Mutating a minibinder against 3-dehydroquinate dehydratase

The target was 3-dehydroquinate dehydratase from Streptomyces coelicolor.

Target sequence: PRSLANAPIMILNGPNLNLLGQRQPEIYGSDTLADVEALCVKAAAAHGGTVDFRQSNHEGELVDWIHEARLNHCGIVINPAAYSHTSVAILDALNTCDGLPVVEVHISNIHQREPFRHHSYVSQRADGVVAGCGVQGYVFGVERIAALAGAGSARA

Starting binder sequence: DDFDSRPFRYDASDEISDEVKDFLRENKKKIKRVIVFYNEKKNRPTVAVKFKNIYHPIPGDSKKLLKKIKKLFKELGIKVDD

Predicted complex (target, then binder):
């Protein structure tokens, strides 16, 4: 498998996250997706890594990017947004990524929200789930990928 | 896209390498974002350039080098998130 030293972390953002910072700040805060991207770059760099940061409203595009990560990246941090609760396609794409670390992130605590948000298909594959930690959850996700993608190198 | 296709290599110099200068001049319109931050593990400033969706660090590990690279970004019209 690829390591943090030689492949970027794929960071995927699902629908409507392009509007982060502009809507429902009481739920999501005032940080923009560009702010999140900068936090992720900084977090990865602290571990000698880098990021590939993307957002799409289109389910199929997210699937295609997961396939790209399967071949070229050292791990995935994914905030699937609404597709968490609806997308078997994203779950199945993630399941093709044998051995690739996957961390699921939700800015809000989805377990305090509508019942339909309490279940995530992505969680069935994710190696970890971070929810309700605000945008800091992405930093936690990056750090977890760094540990998982570098664990053999750091201890061997 | 793979990690080995990075446009330049890091070196610990107080001068901007010709490789970095050539890359920036040739690709200035394709550079989507530049972030400057402090790299806690290496205890130094880092300049990261977004090119083809991936952030690539370039050497910025002294106040002199960081100042020089920021000046070059300004000359080339590359906006820096500072």
């Amino acid at each position: 498998p690829r390591s943090l030293a030689n492949a970027p972390i794929m960071i995927l953002n699902g629908p409507n996250l392009n509007l982060l910072g502009q809507r429902q700040p009481e739920i999501y805060g005032s940080d923009t997706l560009a702010d999140v991207e900068a936090l992720c770059v900084k977090a990865a760099a602290a571990h000698g890594g880098t990021v590939d940061f993307r957002q799409s409203n289109h389910e199929g595009e997210l699937v295609d990017w997961i396939h790209e990560a399967r071949l070229n990246h050292c791990g995935i941090v994914i905030n699937p947004a609404a597709y968490s609760h609806t997308s078997v396609a994203i779950l199945d794409a993630l399941n093709t990524c044998d051995g690739l670390p996957v961390v699921e992130v939700h800015i809000s605590n989805i377990h305090q929200r509508e019942p339909f948000r309490h279940h995530s298909y992505v969680s069935q594959r994710a190696d970890g789930v971070v929810a309700g930690c605000g945008v800091q959850g992405y930093v936690f996700g990056v750090e977890r990928i760094a540990a998982l993608a570098g664990a053999g190198s750091a201890r061997a | 896209d793979d990690f080995d296709s990075r446009p330049f290599r890091y070196d610990a110099s107080d001068e901007i390498s010709d490789e970095v200068k050539d890359f920036l001049r040739e690709n200035k319109k394709k550079i989507k974002r530049v972030i400057v931050f402090y790299n806690e593990k290496k205890n130094r400033p880092t300049v990261a350039v977004k090119f083809k969706n991936i952030y690539h660090p370039i050497p910025g590990d002294s106040k002199k080098l960081l100042k020089k690279i920021k000046k070059l970004f300004k000359e080339l019209g590359i906006k820096v998130d500072d």

Every structure here, and every gain, loss or tie in binding, was computed rather than measured.

1. We began with K42M, at a binder loop lysine that had no stable contact with the target. The mutation was predicted to leave binding essentially unchanged. Methionine found no lasting partner either, which probably explains the indifference, and the starting design remained our baseline, the best design so far.

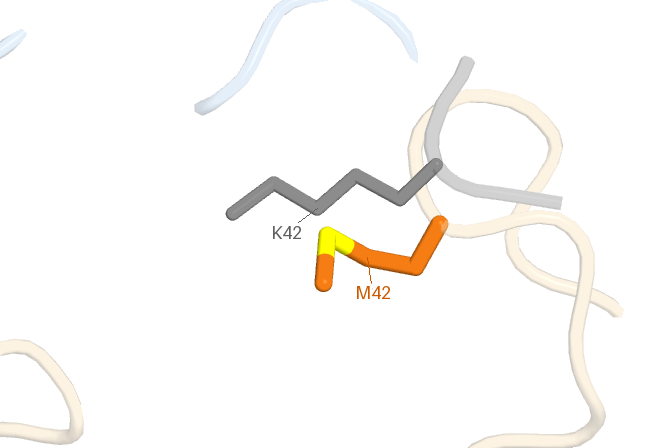
K42M, with the old side chain in gray and the new in orange; target residues, blue in these close-ups, are too distant to appear here. These views use one predicted model apiece and draw its polar contacts as dashes; the discussion ignores those that don't recur across predictions.

2. Next came F3W, R33Y and I54N together. The binder's loop residue F3 lay against target A5 through P8 and T50. R33, on the first strand, hydrogen-bonded to the backbone of target A34 and formed a salt bridge with E37, while I54, on the third strand, touched target P8, T50 and D52. This mutant was a far poorer predicted binder and was dropped. It could not be placed reliably on the target. Losing a charge pair or a nonpolar contact may have hurt, but the three mutations could not be judged separately.

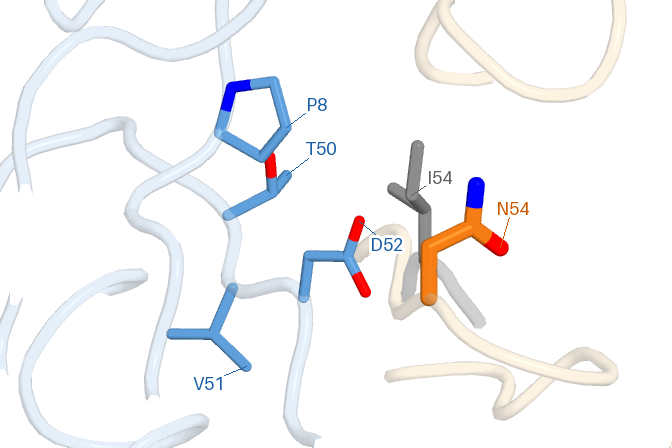
I54N beside target P8, T50, V51 and D52.

3. N53H and P57L changed a binder loop asparagine that only grazed target V51 through R54, and a third-strand proline with no persistent contact. The pair was predicted to boost binding greatly and became the baseline. The binder shifted: H53 made a backbone-to-backbone hydrogen bond with target F53 and leaned on target R54, while L57 reached target A45. Better pairing with the target's strand and new nonpolar contact with its helix were both plausible reasons, though neither mutation was tested alone.

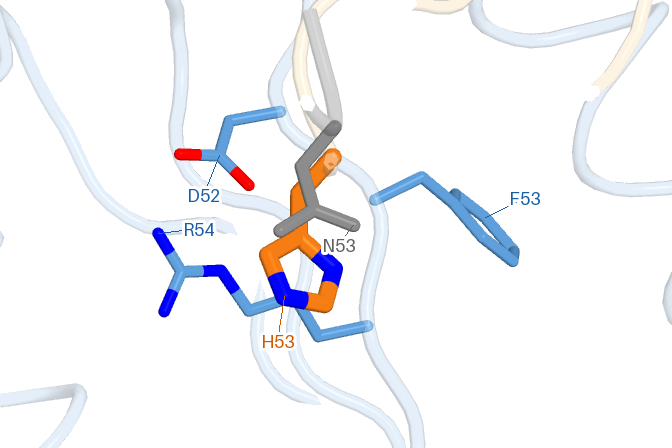
N53H with target D52, F53 and R54.

4. On that background we had K41G, K42M and I54L. In the binder, K41 rested on target A46, K42 brushed A45, A46 and G48, and I54 met P8 and D52. The result was a better predicted binder, and all three mutations were kept. G41 only skimmed target A46, and M42 and L54 had the same partners as their predecessors. Elsewhere, binder P7 gained contact with target T50, and N39 settled against A45. The loop may have fitted more comfortably without its lysines, but the leucine could also have contributed.

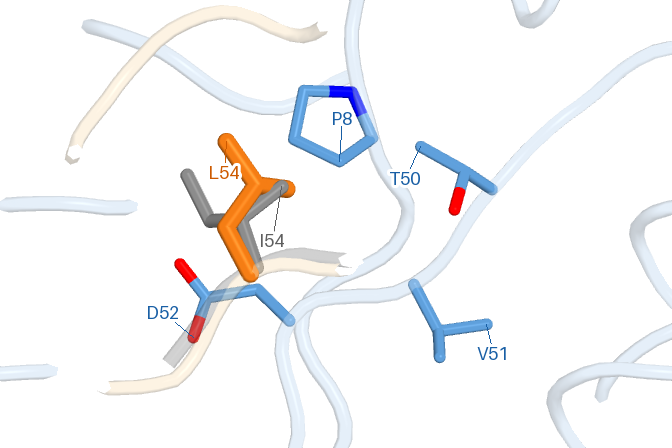
I54L among target P8, T50, V51 and D52.

5. R9I, D14G and G60L all fell in binder loops. R9 just reached target A5, and the other two had no regular partner. Predicted binding hardly moved, so the baseline stood. None of the new residues engaged the target consistently, suggesting that these positions contributed little in this pose.

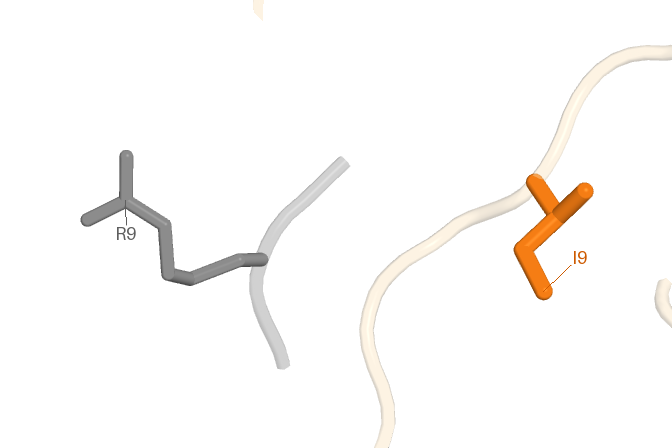
R9I, with the old binder laid onto the new pose and no target residue near enough to draw.

6. I35L altered a first-strand isoleucine that sat against A38 and V41 on the target's helix. The mutant was neither a better nor a poorer predicted binder, and it was not kept. Leucine covered the same residues, so this nonpolar patch apparently accepted either way of branching a side chain of that size.

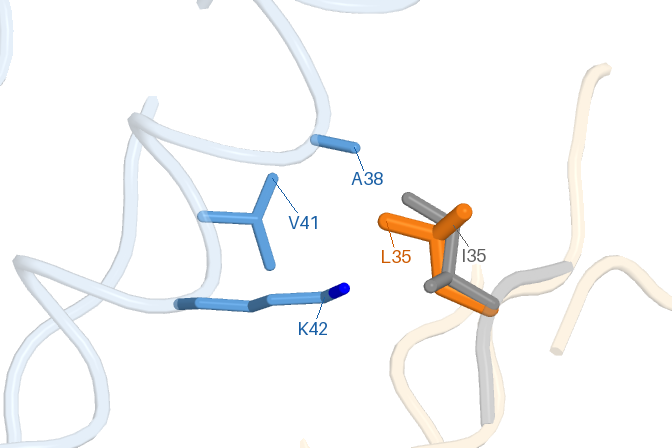
I35L facing target A38, V41 and K42.

7. Then came H53R, Y55N and L57Q. Binder H53 paired with the backbone of target F53, and L57 touched target A45. Between them, Y55 lay against target E37 and V41, hydrogen-bonded to E37, and used its backbone to bond with T50 and V51. Together the mutations were predicted to diminish binding sharply, and they were discarded. No trustworthy pose emerged. Putting polar side chains all along this stretch probably removed packing that held it against the target.

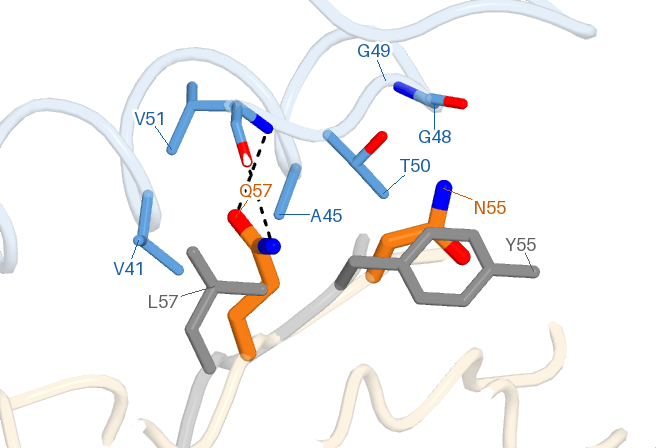
Y55N and L57Q near target V41, A45, T50 and V51, with the old binder laid onto the new pose.

8. M42Y put an aromatic ring where the binder's loop methionine lightly brushed target A45, A46 and G48. Binding was predicted to stay about level, and methionine remained. The tyrosine did settle against target A46 and G48, but extra contact at this edge of the interface seemed to be worth little.

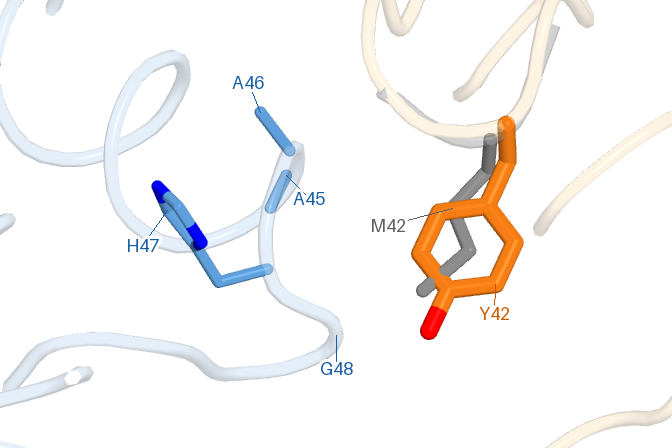
M42Y alongside target A45, A46, H47 and G48.

9. N39Y replaced a first-strand asparagine that touched target A45 and hydrogen-bonded to its backbone. This single mutation made a much poorer predicted binder and was rejected. Yet tyrosine kept both interactions and added contact with target A46, so the local contacts did not explain the loss. Elsewhere, binder P7 left target T50, and F3 met target R54 and E68, hinting that the larger residue disturbed how the binder sat.

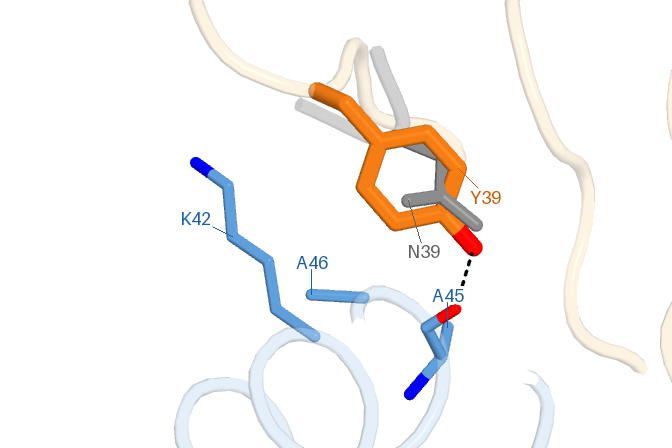
N39Y next to target K42, A45 and A46.

10. The next mutant combined M42K, A48S and I69L. Binder M42 skimmed target A45, A46 and G48; A48, on the second strand, scarcely reached target V41; and I69, in the second helix, had no stable target contact. The combination was predicted to diminish binding severely, leaving the baseline in place. There was no dependable pose to inspect. Earlier designs had docked with lysine at 42, so A48S or I69L may have unsettled the binder's own packing, though this was not isolated.

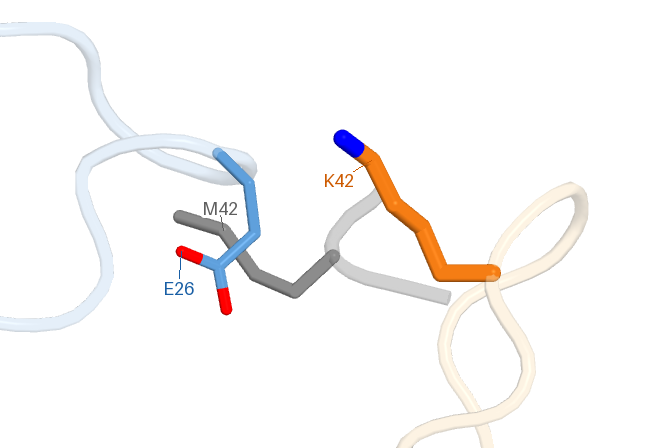
M42K and target E26, with the old binder superimposed on the new pose.

11. N39M, M42W and Y55Q changed the binder asparagine bonded to target A45, the loop methionine beside it at the rim, and the tyrosine lying over target E37 and V41. A far poorer predicted binder resulted, and it was set aside. Its position on the target was uncertain. Methionine cannot donate asparagine's side-chain hydrogen bond, and glutamine lacks tyrosine's broad ring, so either loss might have mattered.

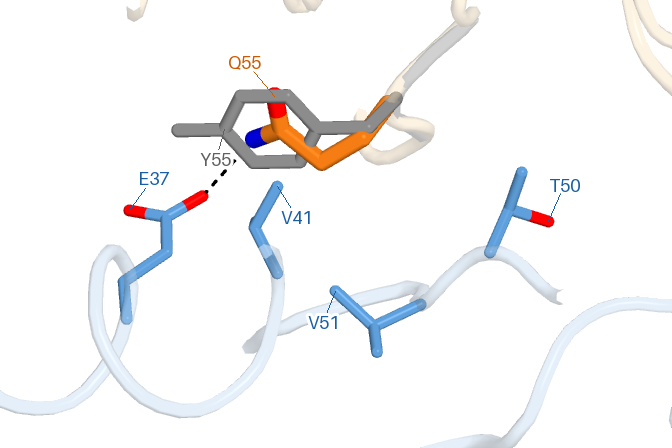
Y55Q with target E37, V41, T50 and V51.

12. G41A added a methyl group to a binder loop glycine that grazed target A46. The predicted effect on binding was negligible, and glycine stayed. Alanine made fuller contact with A46, while binder L57 lost its hold on target A45. Small gains and losses around the interface may have cancelled.

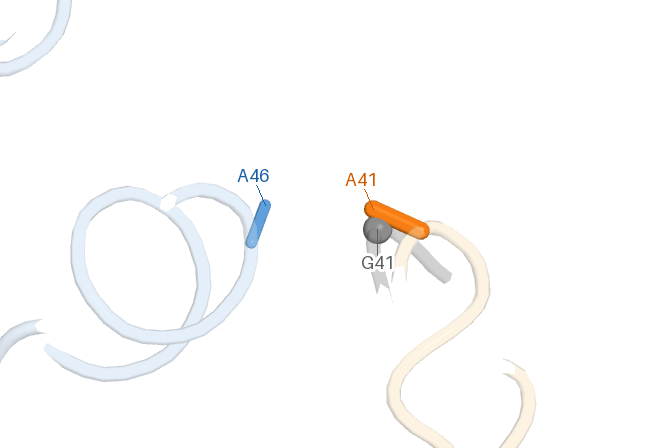
G41A beside target A46.

13. K29D came paired with I35L. K29, in the binder's first helix, had no lasting target contact, whereas I35 lay on target A38 and V41. This mutant roughly tied the baseline in predicted binding and was not adopted. Leucine again kept those partners, and D29 found none, so the charge reversal was probably too remote to matter.

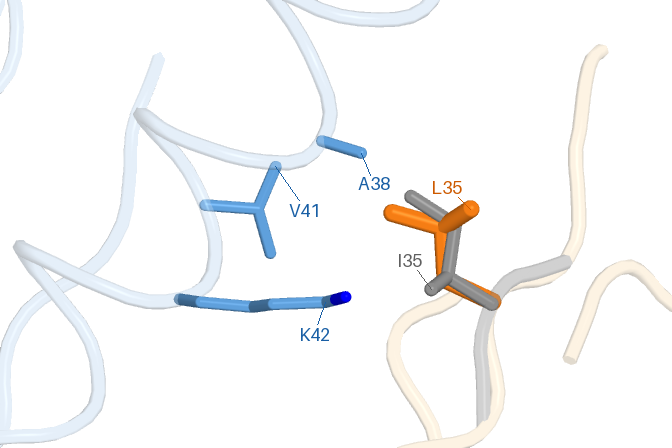
I35L against target A38, V41 and K42.

14. F51V and Y55W changed two binder aromatics: F51, on the second strand and without a regular target partner, and Y55, which engaged target E37, V41, T50 and V51. Predicted binding was about the same, and the baseline held. Tryptophan preserved the tyrosine's hydrogen bonds and packing and also leaned on target V51, while the new valine stayed out of contact. At least in this pairing, another aromatic able to donate a hydrogen bond appeared to serve at 55.

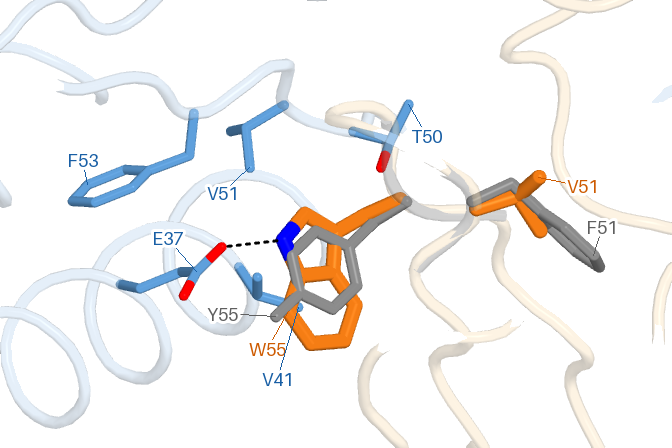
Y55W and F51V with target E37, V41, T50, V51 and F53.

15. Y55N, now on its own, replaced the ring over target E37 and V41 with a short amide. It was predicted to diminish binding, so tyrosine was retained. Asparagine still hydrogen-bonded to target E37 and V51 and touched V41, but it lost the packing against E37 and the backbone bond to T50. Taken with the tryptophan mutant, this suggested that hydrogen bonding was not enough and that a broad aromatic surface mattered too.

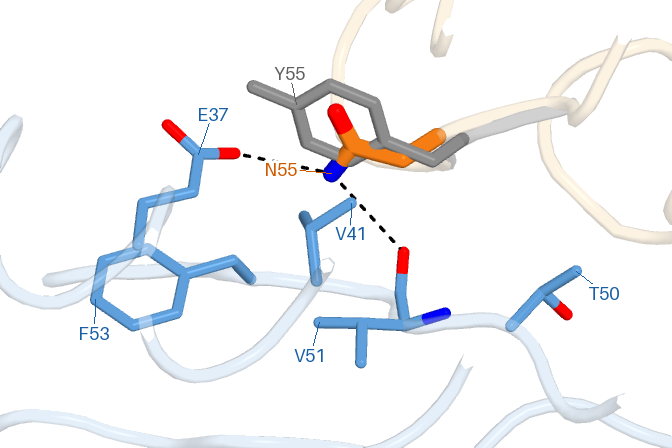
Y55N amid target E37, V41, T50, V51 and F53.

16. R9I and I35L returned, accompanied by D81E. Binder R9 had brushed target A5, I35 had covered A38 and V41, and the loop residue D81 had no stable contact. The trio was predicted to boost binding slightly and became the baseline. I9 now grazed target G48, L35 kept the same partners, and E81 remained unengaged. These contacts offered no clear explanation. R9I and I35L had appeared in neutral mutants, but never together, so D81E could not simply take the credit.

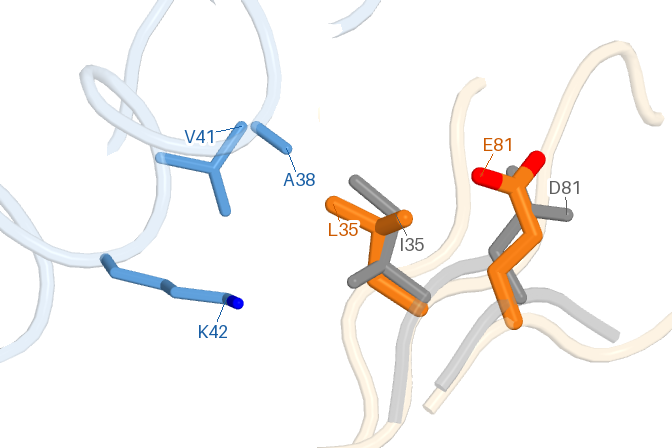
I35L and D81E, with target A38, V41 and K42.

17. D11N removed a negative charge from a binder loop position with no persistent target contact. The mutant was a slightly better predicted binder and was carried forward. N11 did not engage the target either, but binder F8 came to lie on target A7, P8 and T50, while P7 left target P8 and L54 left target D52. The benefit was probably indirect, through a rearranged loop.

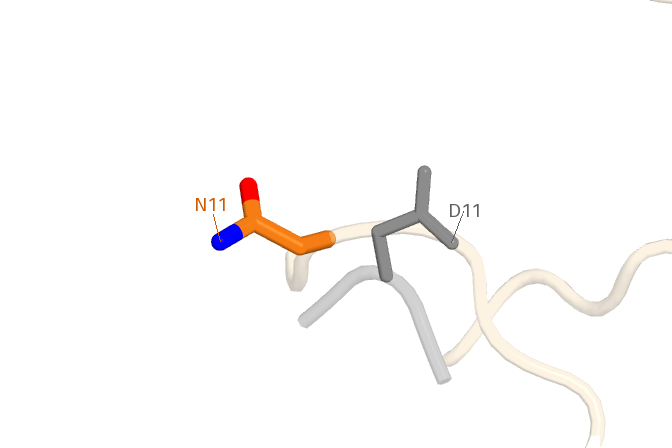
D11N, with no target residue close enough to be shown.

18. L54R put a long, charged side chain in place of the third-strand leucine resting on target P8. That made a poorer predicted binder, and leucine stayed. Arginine touched target P8 and D52 but formed no salt bridge with the aspartate, and binder F8 lost its contacts with target A7, P8 and T50. A nonpolar residue at 54 may have better supported the packing around the target's proline.

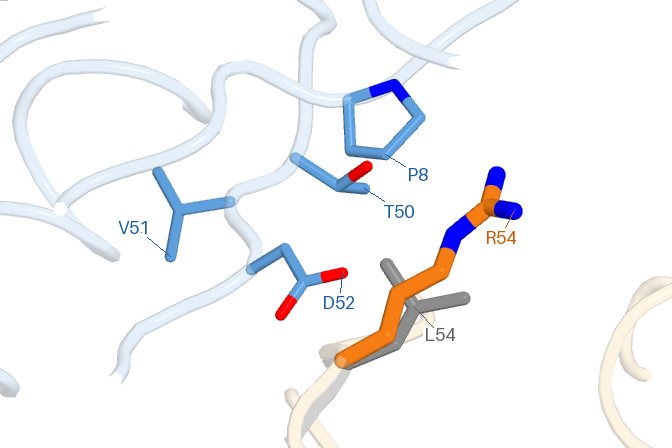
L54R near target P8, T50, V51 and D52.

The best design overall was mutant 17, a far better predicted binder than the start, with a confidently modelled interface. It carried R9I, D11N, I35L, K41G, K42M, N53H, I54L, P57L and D81E.

Its sequence was: DDFDSRPFIYNASDEISDEVKDFLRENKKKIKRVLVFYNEGMNRPTVAVKFKHLYHLIPGDSKKLLKKIKKLFKELGIKVED

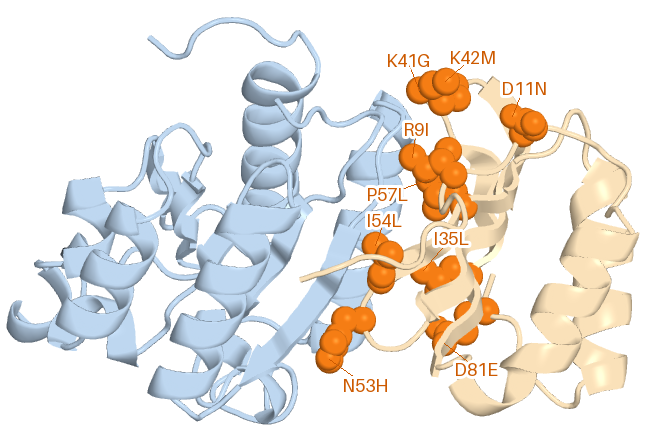
The whole final complex, with the target in pale blue, the binder in pale orange and the side chains that differ from the start as orange spheres.

So what did this target want? The predictions favored a binder that paired its backbone with target V51 and F53 while covering the neighboring helix with nonpolar side chains. Binder positions 53 to 57 were central. Histidine at 53 and leucine at 57 jointly gave the largest predicted gain. Position 54 suited leucine or isoleucine against target P8, and position 55 suited a hydrogen-bonding aromatic, tyrosine or possibly tryptophan, over target E37 and V41.

Along the target's helix, the favored designs placed isoleucine or leucine at binder 35, phenylalanine at 37, and a compact asparagine at 39 bonded to the backbone of target A45. Binder R33 and K50 supplied positive charges for target E37, and F8 covered the target's N6 to P8 loop, although F8, R33, F37 and K50 were never mutated alone. Extra contact from binder positions 41 and 42 brought no clear benefit. The predictions argued against a bulky ring at 39, arginine at 54, a short polar residue at 55, and stripping several packing contacts at once.